# Side-chain replacements in a minibinder against a DUF4258 protein

The starting design is an 83-residue helical minibinder directed at a bacterial DUF4258 domain-containing protein.

Target sequence: MGMAEENLLTTAVSIEGGTIRLTAERWRHITERHPELSGLRDEVMQAVADPSRLLDGNAGERLAIREVEPGKVIVVAYQEGEPDGFVATAFLRLF

Starting binder sequence: QIFKFLSDPKGRKIFAEVLGEVTEFLKENPDPTKEAQENFRFDIYDILISFLFDGSDSDVSTVAKIYKSLYRILYDLLKKQLQ

Here is the predicted structure of the unmutated complex.
């Protein structure tokens, strides 16, 4: 299938050293469900690469949290994996 | 885990949303590819984590347990019913 580049938009290296992929399908889902993240793709991937806080789950689930301005964080749910991990979703939260 | 989740009105609302999403997915994709199923699993995880997030470490572990329980039970049961 000649759609490999269409499927992959970008990557980041997580703080654990893994490559984390963001696919076109996942970004479309994120912006449709969480439209406040339209235009913030770089910030999403920055949160994966350099989180303020990282929370672990059972089987490679990770929750990266990064403050993007006072009182506002990007939360990125991603999964570590072999050979690569994937961004599952992202959203904004106010505190 | 799941019984405690459903005792809470917020949990019941999320269960109803997940039920609707699984039903719709299985109607549109009666025999999904592995990729389609994996993307759908992430869609369900999004519903759970985005709703239940309160910034504590227990949210990720709790959501993972609820996700595995809901996804396995609802997907398998609805697949059999909707054929």
């Amino acid at each position: 299938m000649g759609m490999a580049e269409e499927n992959l938009l970008t990557t980041a290296v997580s703080i654990e050293g893994g490559t984390i992929r963001l696919t076109a399908e996942r970004w479309r889902h994120i912006t449709e469900r969480h439209p406040e993240l339209s235009g913030l793709r770089d910030e999403v991937m920055q949160a994966v690469a350099d989180p303020s806080r990282l929370l672990d789950g059972n089987a490679g689930e990770r929750l990266a949290i990064r403050e993007v301005e006072p009182g506002k964080v990007i939360v990125v749910a991603y999964q570590e994996g072999e050979p690569d991990g994937f961004v599952a979703t992202a959203f904004l939260r106010l505190f | 885990q799941i019984f405690k989740f459903l005792s809470d009105p917020k949990g019941r609302k999320i269960f109803a949303e997940v039920l609707g999403e699984v039903t719709e997915f299985l109607k549109e994709n009666p025999d999904p590819t592995k990729e389609a199923q994996e993307n759908f699993r992430f869609d369900i995880y999004d519903i759970l984590i985005s709703f239940l997030f309160d910034g504590s470490d227990s949210d990720v572990s709790t959501v993972a347990k609820i996700y595995k329980s809901l996804y396995r039970i609802l997907y398998d049961l609805l697949k059999k019913q909707l054929q």

The binder's third helix lies across a helix and a sheet of the target. Its Asp43 and Asp46 face the target's Arg26, His29, Arg33 and His34, while Phe42, Tyr45 and Ile49 rest on the sheet. The following loop and fourth helix bring Phe53 and Val60 against the target's Leu63.

All structures and binding changes described here are computed, not measured. Each round alters the binder and is judged against the current lead, the best design so far.

## Round 1

Tyrosine goes in place of Asp43, leucine in place of Asp46 and glutamate in place of Ile47. Asp43 pairs with the target's Arg26; Asp46 bonds to its His29, Arg33, His34 and Thr89; Ile47 grazes Arg33.

Carrying these replacements, the binder is predicted to be impaired in binding, and they are dropped. The pose shifts, and although Glu47 pairs with the target's Arg33, Tyr43 and Leu46 offer only packing. Losing the aspartates' polar bonds is a plausible cause.

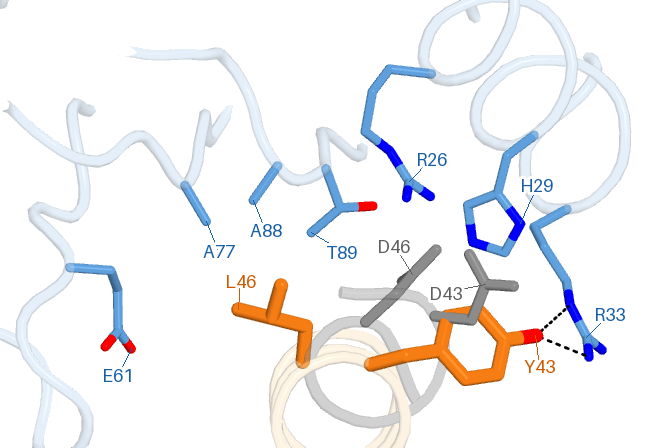
Leucine in place of Asp46 and tyrosine in place of Asp43, with old side chains gray, new ones orange and target residues, including Arg26, His29 and Arg33, blue. Each close-up shows one of several predicted models, with close polar atoms joined by dashes; the text counts only contacts that most of the models share.

## Round 2

Glutamine goes in place of Glu17, arginine in place of Asn39 and threonine in place of Ser61. Glu17 pairs with the target's Arg33, Asn39 touches its Glu25 and Arg26, and Ser61 has no stable partner.

With these replacements, the modelled binder appears to bind less tightly, so the lead stands. Gln17 and Arg39 only brush the former partners, and Thr61 finds none. The lost salt bridge may matter, but is not tested alone.

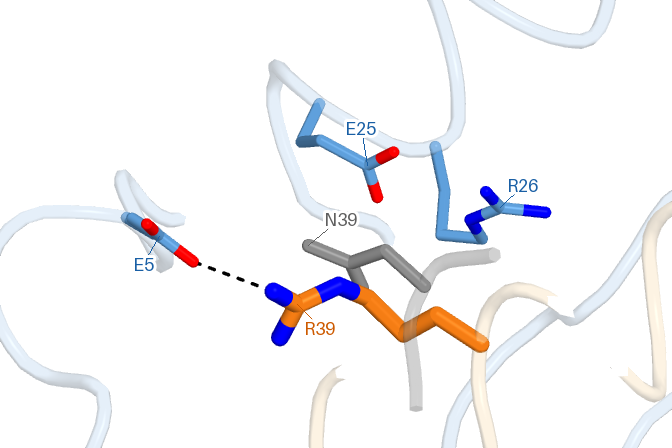
Arginine in place of Asn39, beside the target's Glu25 and Arg26.

## Round 3

Valine goes in place of Leu48, phenylalanine in place of Val60 and threonine in place of Ala64. Leu48 makes no lasting contact, Val60 rests on the target's Leu55, Asp56 and Leu63, and Ala64 grazes its Glu61.

This variant is predicted to bind more avidly and becomes the current lead. Phe60 keeps the valine's partners and reaches the target's Gly57, Glu61 and Arg62, while Thr64 settles against Glu61 and Val48 stays uninvolved. A broad ring probably covers this surface better, although the three replacements share the credit.

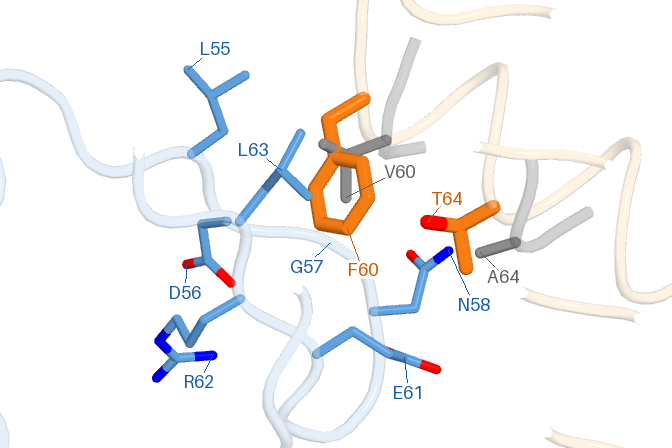
Phenylalanine in place of Val60 and threonine in place of Ala64, with the target's Leu55, Glu61 and Leu63.

## Round 4

Threonine goes in place of Gly55, and alanine in place of both Phe60 and Ser61. Phe60 spans the target's surface from Leu55 to Leu63, whereas Gly55 skims its Phe95 and Ser61 its Asp56 and Asn58.

Carrying these replacements, the binder has weaker predicted binding and is set aside. Ala60 reaches only the target's Leu55, and the other new residues add little. A methyl group presumably leaves the ring's space empty.

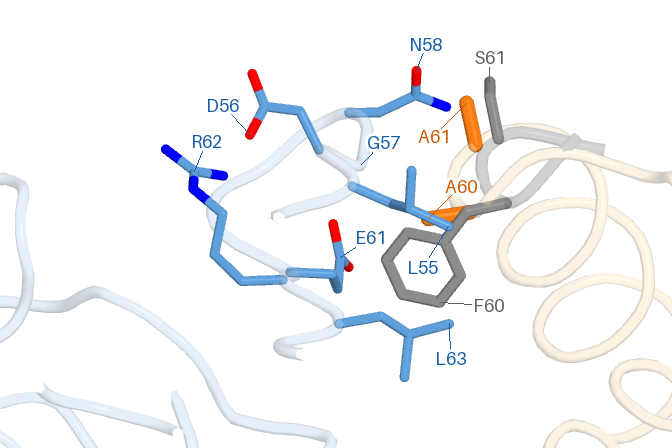
Alanine in place of Phe60 and Ser61, near the target's Leu55, Asp56 and Leu63.

## Round 5

Lysine goes in place of both Asn39 and Thr64, and valine in place of Asp57. Asn39 contacts the target's Glu25 and Arg26, Thr64 lies against its Glu61, and Asp57 pairs with its Arg53.

With these replacements, the binder is expected to hold less tightly, and the lead is retained. Lys39 touches only the target's Glu25, and Val57 packs without a salt bridge. Lys64 pairs with the target's Glu61, but the binder's Lys68 loses that pairing, so the new bridge may be merely an exchange.

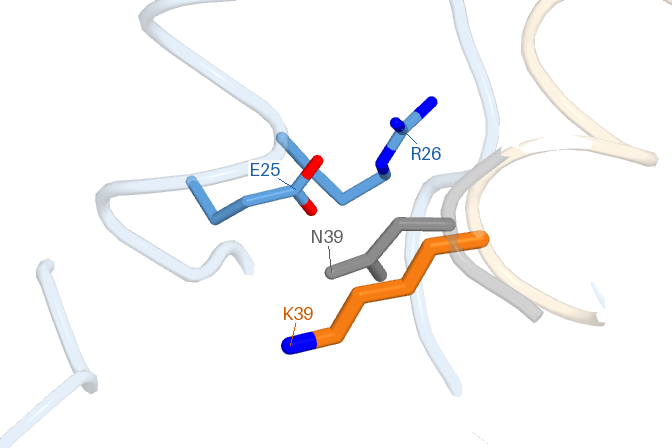
Lysine in place of Asn39, with the target's Glu25 and Arg26.

## Round 6

Arginine goes in place of Tyr45, tyrosine in place of Ile49 and leucine in place of Phe53. The original residues cover the target's sheet: Tyr45 on Ala77 and Ala88, Ile49 on Phe91, and Phe53 on Leu63, Ile65, Val75 and Phe91.

This variant is predicted to bind far less avidly and is discarded. No reliable pose emerges, so new contacts cannot be read. Adding charge and changing shapes over a nonpolar surface could both spoil the fit.

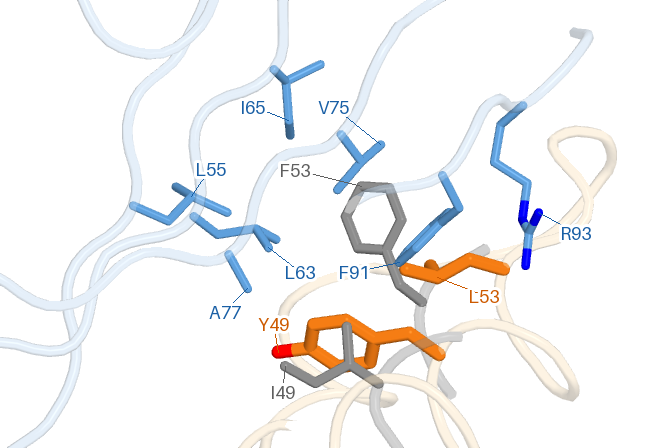
Leucine in place of Phe53 and tyrosine in place of Ile49, by the target's Leu63, Ile65 and Phe91.

## Round 7

Glutamate goes in place of Asp43, leucine in place of Asp46 and isoleucine in place of Phe60. The aspartates bond to the target's arginines and histidines, and Phe60 covers its Leu55 and Leu63.

Carrying these replacements, the binder is severely impaired in predicted binding, leaving the lead unchanged. It cannot be placed with confidence, perhaps because polar and nonpolar anchors are disturbed together.

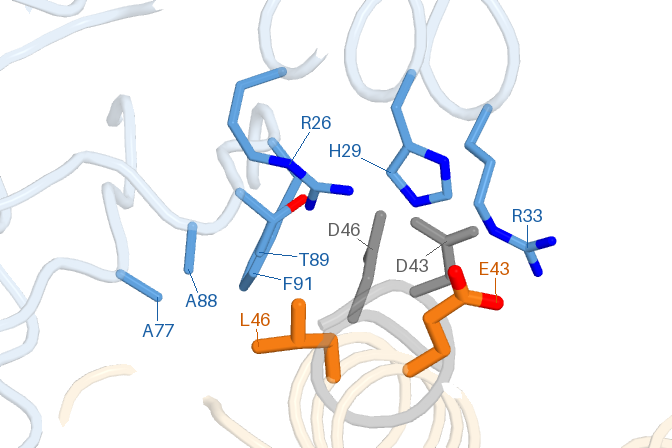
Leucine in place of Asp46 and glutamate in place of Asp43, near the target's Arg26, His29 and Arg33.

## Round 8

Glutamate goes in place of Asn39, valine in place of Ile49 and glutamine in place of Phe53. Asn39 meets the target's Glu25 and Arg26, Ile49 its Phe91, and Phe53 the patch around its Leu63 and Ile65.

With these replacements, the modelled binder appears to bind less tightly and is not kept. In a shifted pose, Glu39 pairs with the target's Arg26 and Val49 retains Phe91, but Gln53 merely skims Phe95. A polar amide is probably a poor substitute for a ring on that patch.

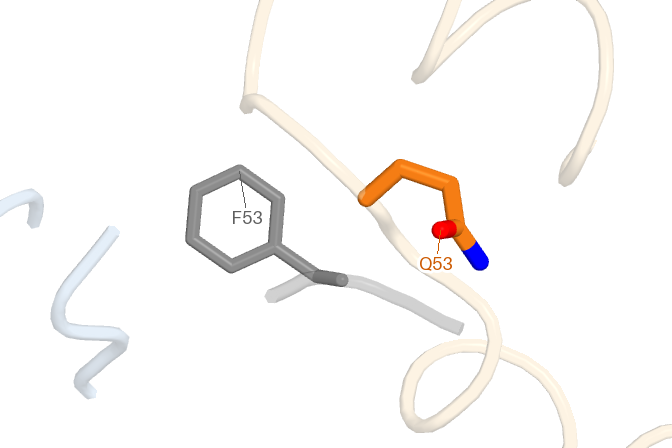
Glutamine in place of Phe53, with the old binder laid onto the new pose and no target residue close enough to draw.

## Round 9

Aspartate goes in place of Asn39, tyrosine in place of Phe51 and glutamate in place of Asp57. Asn39 adjoins the target's Glu25 and Arg26, Phe51 grazes its Arg33 and Arg93, and Asp57 pairs with its Arg53.

This variant is predicted to bind less avidly than the current lead, which stays. Asp39 gains bonds to the target's Arg26 and His29 but sits near its like-charged Glu25. Tyr51 has no stable partner, and Glu57 loses the salt bridge. That loss and the repulsion may outweigh the gains.

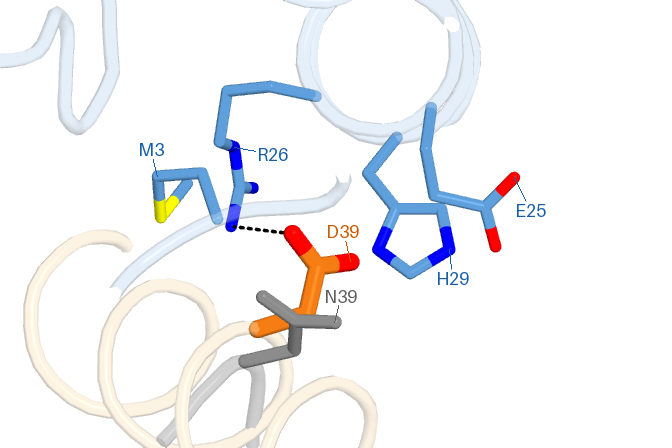
Aspartate in place of Asn39, among the target's Glu25, Arg26 and His29.

## Round 10

Arginine goes in place of Asn39, alanine in place of Ser50 and valine in place of Thr64. Asn39 touches the target's Glu25 and Arg26, Ser50 its Phe91 and Arg93, and Thr64 its Glu61.

Carrying these replacements, the binder is essentially unchanged in predicted binding, and the lead stands. Ala50 and Val64 preserve the earlier contacts, suggesting that neither hydroxyl is essential. Arg39 keeps only the target's Glu25, and its tolerance here hints that round 2 may have suffered from its other replacements.

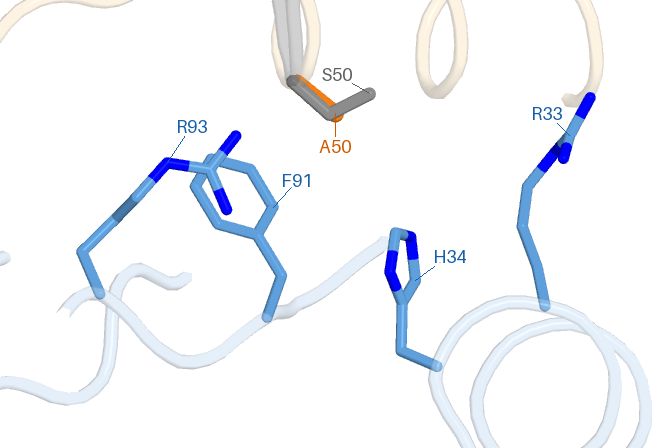
Alanine in place of Ser50, near the target's Phe91 and Arg93.

## Round 11

Glutamate goes in place of Asp46, methionine in place of Ile47 and leucine in place of Phe60. Asp46 bonds to the target's His29, Arg33, His34 and Thr89, Ile47 brushes its Arg33, and Phe60 lies across its Leu55 and Leu63.

With these replacements, the binder is expected to bind much less tightly and is dropped. Glu46 keeps the target's Arg33 and His34 but loses His29 and Thr89, Met47 finds no partner, and Leu60 touches only Leu55. Conserving charge or hydrophobicity seems insufficient when length and shape change.

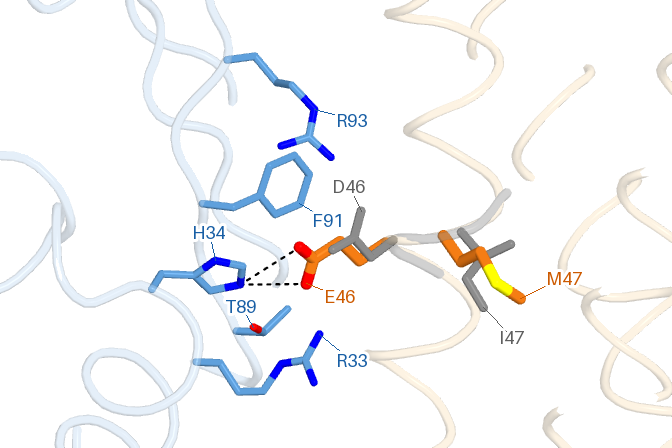
Glutamate in place of Asp46 and methionine in place of Ile47 near the target's Arg33, His34 and Thr89, with the old binder laid onto the new pose.

## Round 12

Glutamine goes in place of Ser50, which rests on the target's Phe91 and makes a backbone hydrogen bond with its Arg93.

This variant is predicted to bind more avidly and takes over as the current lead. Gln50 stays on the target's Phe91 without that backbone bond, while farther along the helix the binder's Glu35 and Asn39 rearrange against the target's Glu25 and Arg26. The gain belongs to this replacement, but the contacts do not clearly explain it.

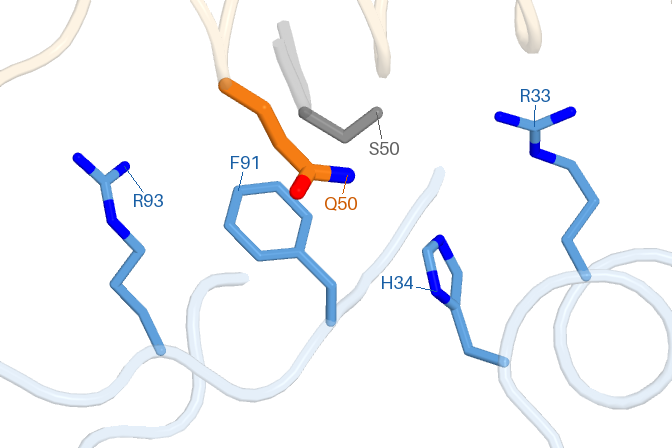
Glutamine in place of Ser50, with the target's His34, Phe91 and Arg93.

## Round 13

Alanine goes in place of Ile49, arginine in place of Gln50 and glutamate in place of Asp54. Ile49 contacts the target's Leu63 and Phe91, Gln50 shares Phe91, and Asp54 skims Arg93 and Phe95.

Carrying these replacements, the binder is greatly impaired in predicted binding and is discarded. No dependable pose is found. Alanine may leave a cavity, and arginine may be repelled by the target's nearby Arg93.

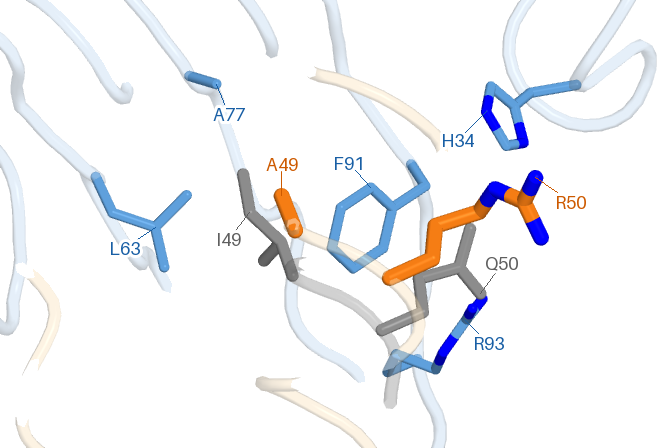
Arginine in place of Gln50 and alanine in place of Ile49, by the target's Leu63, Phe91 and Arg93.

## Round 14

Proline goes in place of Gly55, tyrosine in place of Phe60 and serine in place of Lys65. Gly55 makes a backbone bond with the target's Arg53, Phe60 fills the site by its Leu63, and Lys65 leans on its Asn58.

With these replacements, the modelled binder appears to bind less tightly, so the lead remains. Pro55 keeps the backbone bond and Ser65 hydrogen-bonds to the target's Asn58, but Tyr60 loses its contact with Glu61 and Arg62. The added hydroxyl may fit poorly, or proline may strain the loop.

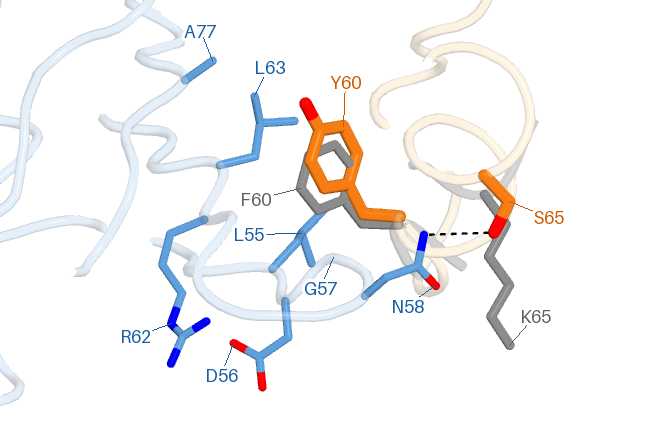
Tyrosine in place of Phe60 and serine in place of Lys65, near the target's Leu55, Asn58 and Leu63.

## Round 15

Leucine goes in place of Ile2, a first-helix residue without lasting target contact.

This variant is predicted to bind about as well as the current lead and is not adopted. Leu2 likewise stays clear of the target, which probably explains the indifference.

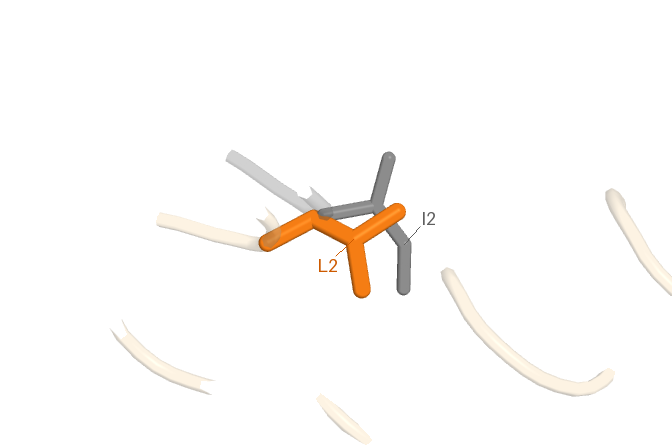
Leucine in place of Ile2, with no target residue close enough to draw.

## Round 16

Aspartate goes in place of Phe42, which lies against the target's Arg26, Phe86 and Ala88.

Carrying this replacement, the binder has far weaker predicted binding, and the lead is kept. Asp42 forms a salt bridge with the target's Arg26 but gives up the ring's packing. An ion pair apparently cannot repay the loss of this nonpolar contact.

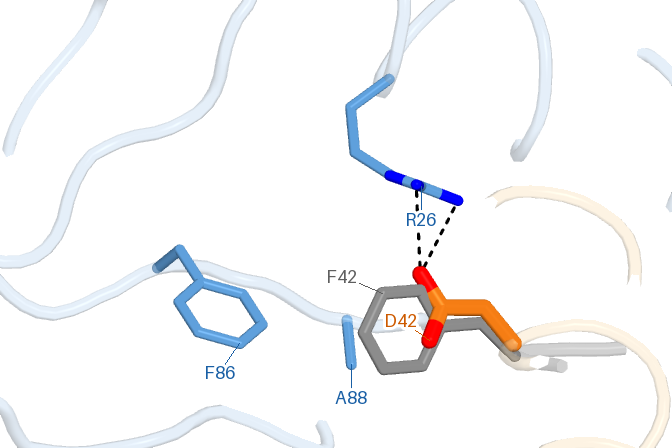
Aspartate in place of Phe42, with the target's Arg26, Phe86 and Ala88.

## Round 17

Serine goes in place of Lys65, which rests against the target's Asn58.

With this replacement, the binder is expected to bind about as tightly, and the lead is unchanged. Ser65 only grazes the target's Asn58, so that contact seems dispensable. The setback in round 14 therefore more probably arises from Pro55, Tyr60 or both.

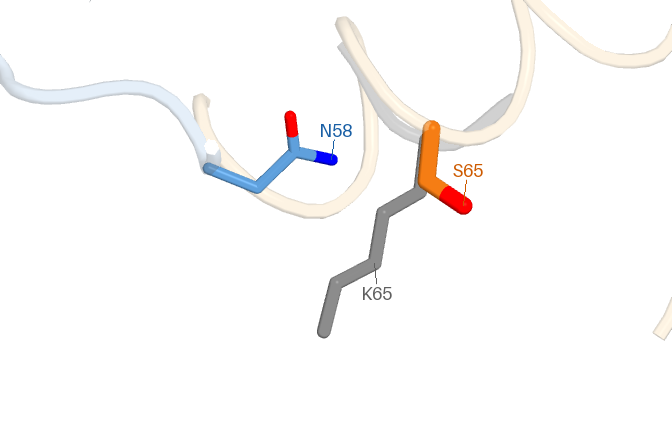
Serine in place of Lys65, beside the target's Asn58.

## The resulting design and the target's preferences

The best design is the lead from round 12, combining Val48, Gln50, Phe60 and Thr64. Its interface is confidently modelled, and its predicted binding is far better than that of the start.

Final binder sequence: QIFKFLSDPKGRKIFAEVLGEVTEFLKENPDPTKEAQENFRFDIYDIVIQFLFDGSDSDFSTVTKIYKSLYRILYDLLKKQLQ

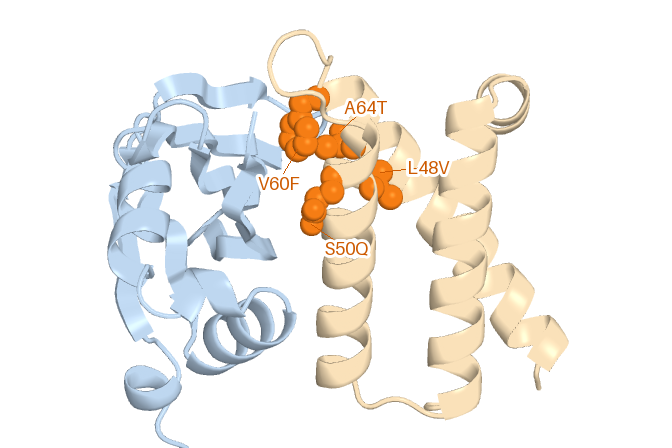
The final complex, with the target pale blue, the binder pale orange and side chains that differ from the start as orange spheres.

The predictions favor large nonpolar side chains over the target's sheet. The clearest case is the binder's Phe42, on the target's Phe86 and Ala88. Phenylalanine is also preferred at binder position 60, between the target's Leu55 and Leu63, while Tyr45, Ile49 and Phe53 cover the surface between these anchors. Evidence for these four positions comes only from combined replacements.

At the target's basic patch, the predictions favor short acids at binder positions 43 and 46, and they support keeping Asp57 near the target's Arg53, again from combined replacements. Glutamine is preferred to serine at binder position 50, threonine or valine suits position 64, and positions 2 and 65 tolerate the replacements tried alone.

The changes to avoid, on these predictions, are shrinking the nonpolar anchors or making them polar, lengthening Asp46 or removing its charge, and trading established packing for a new salt bridge.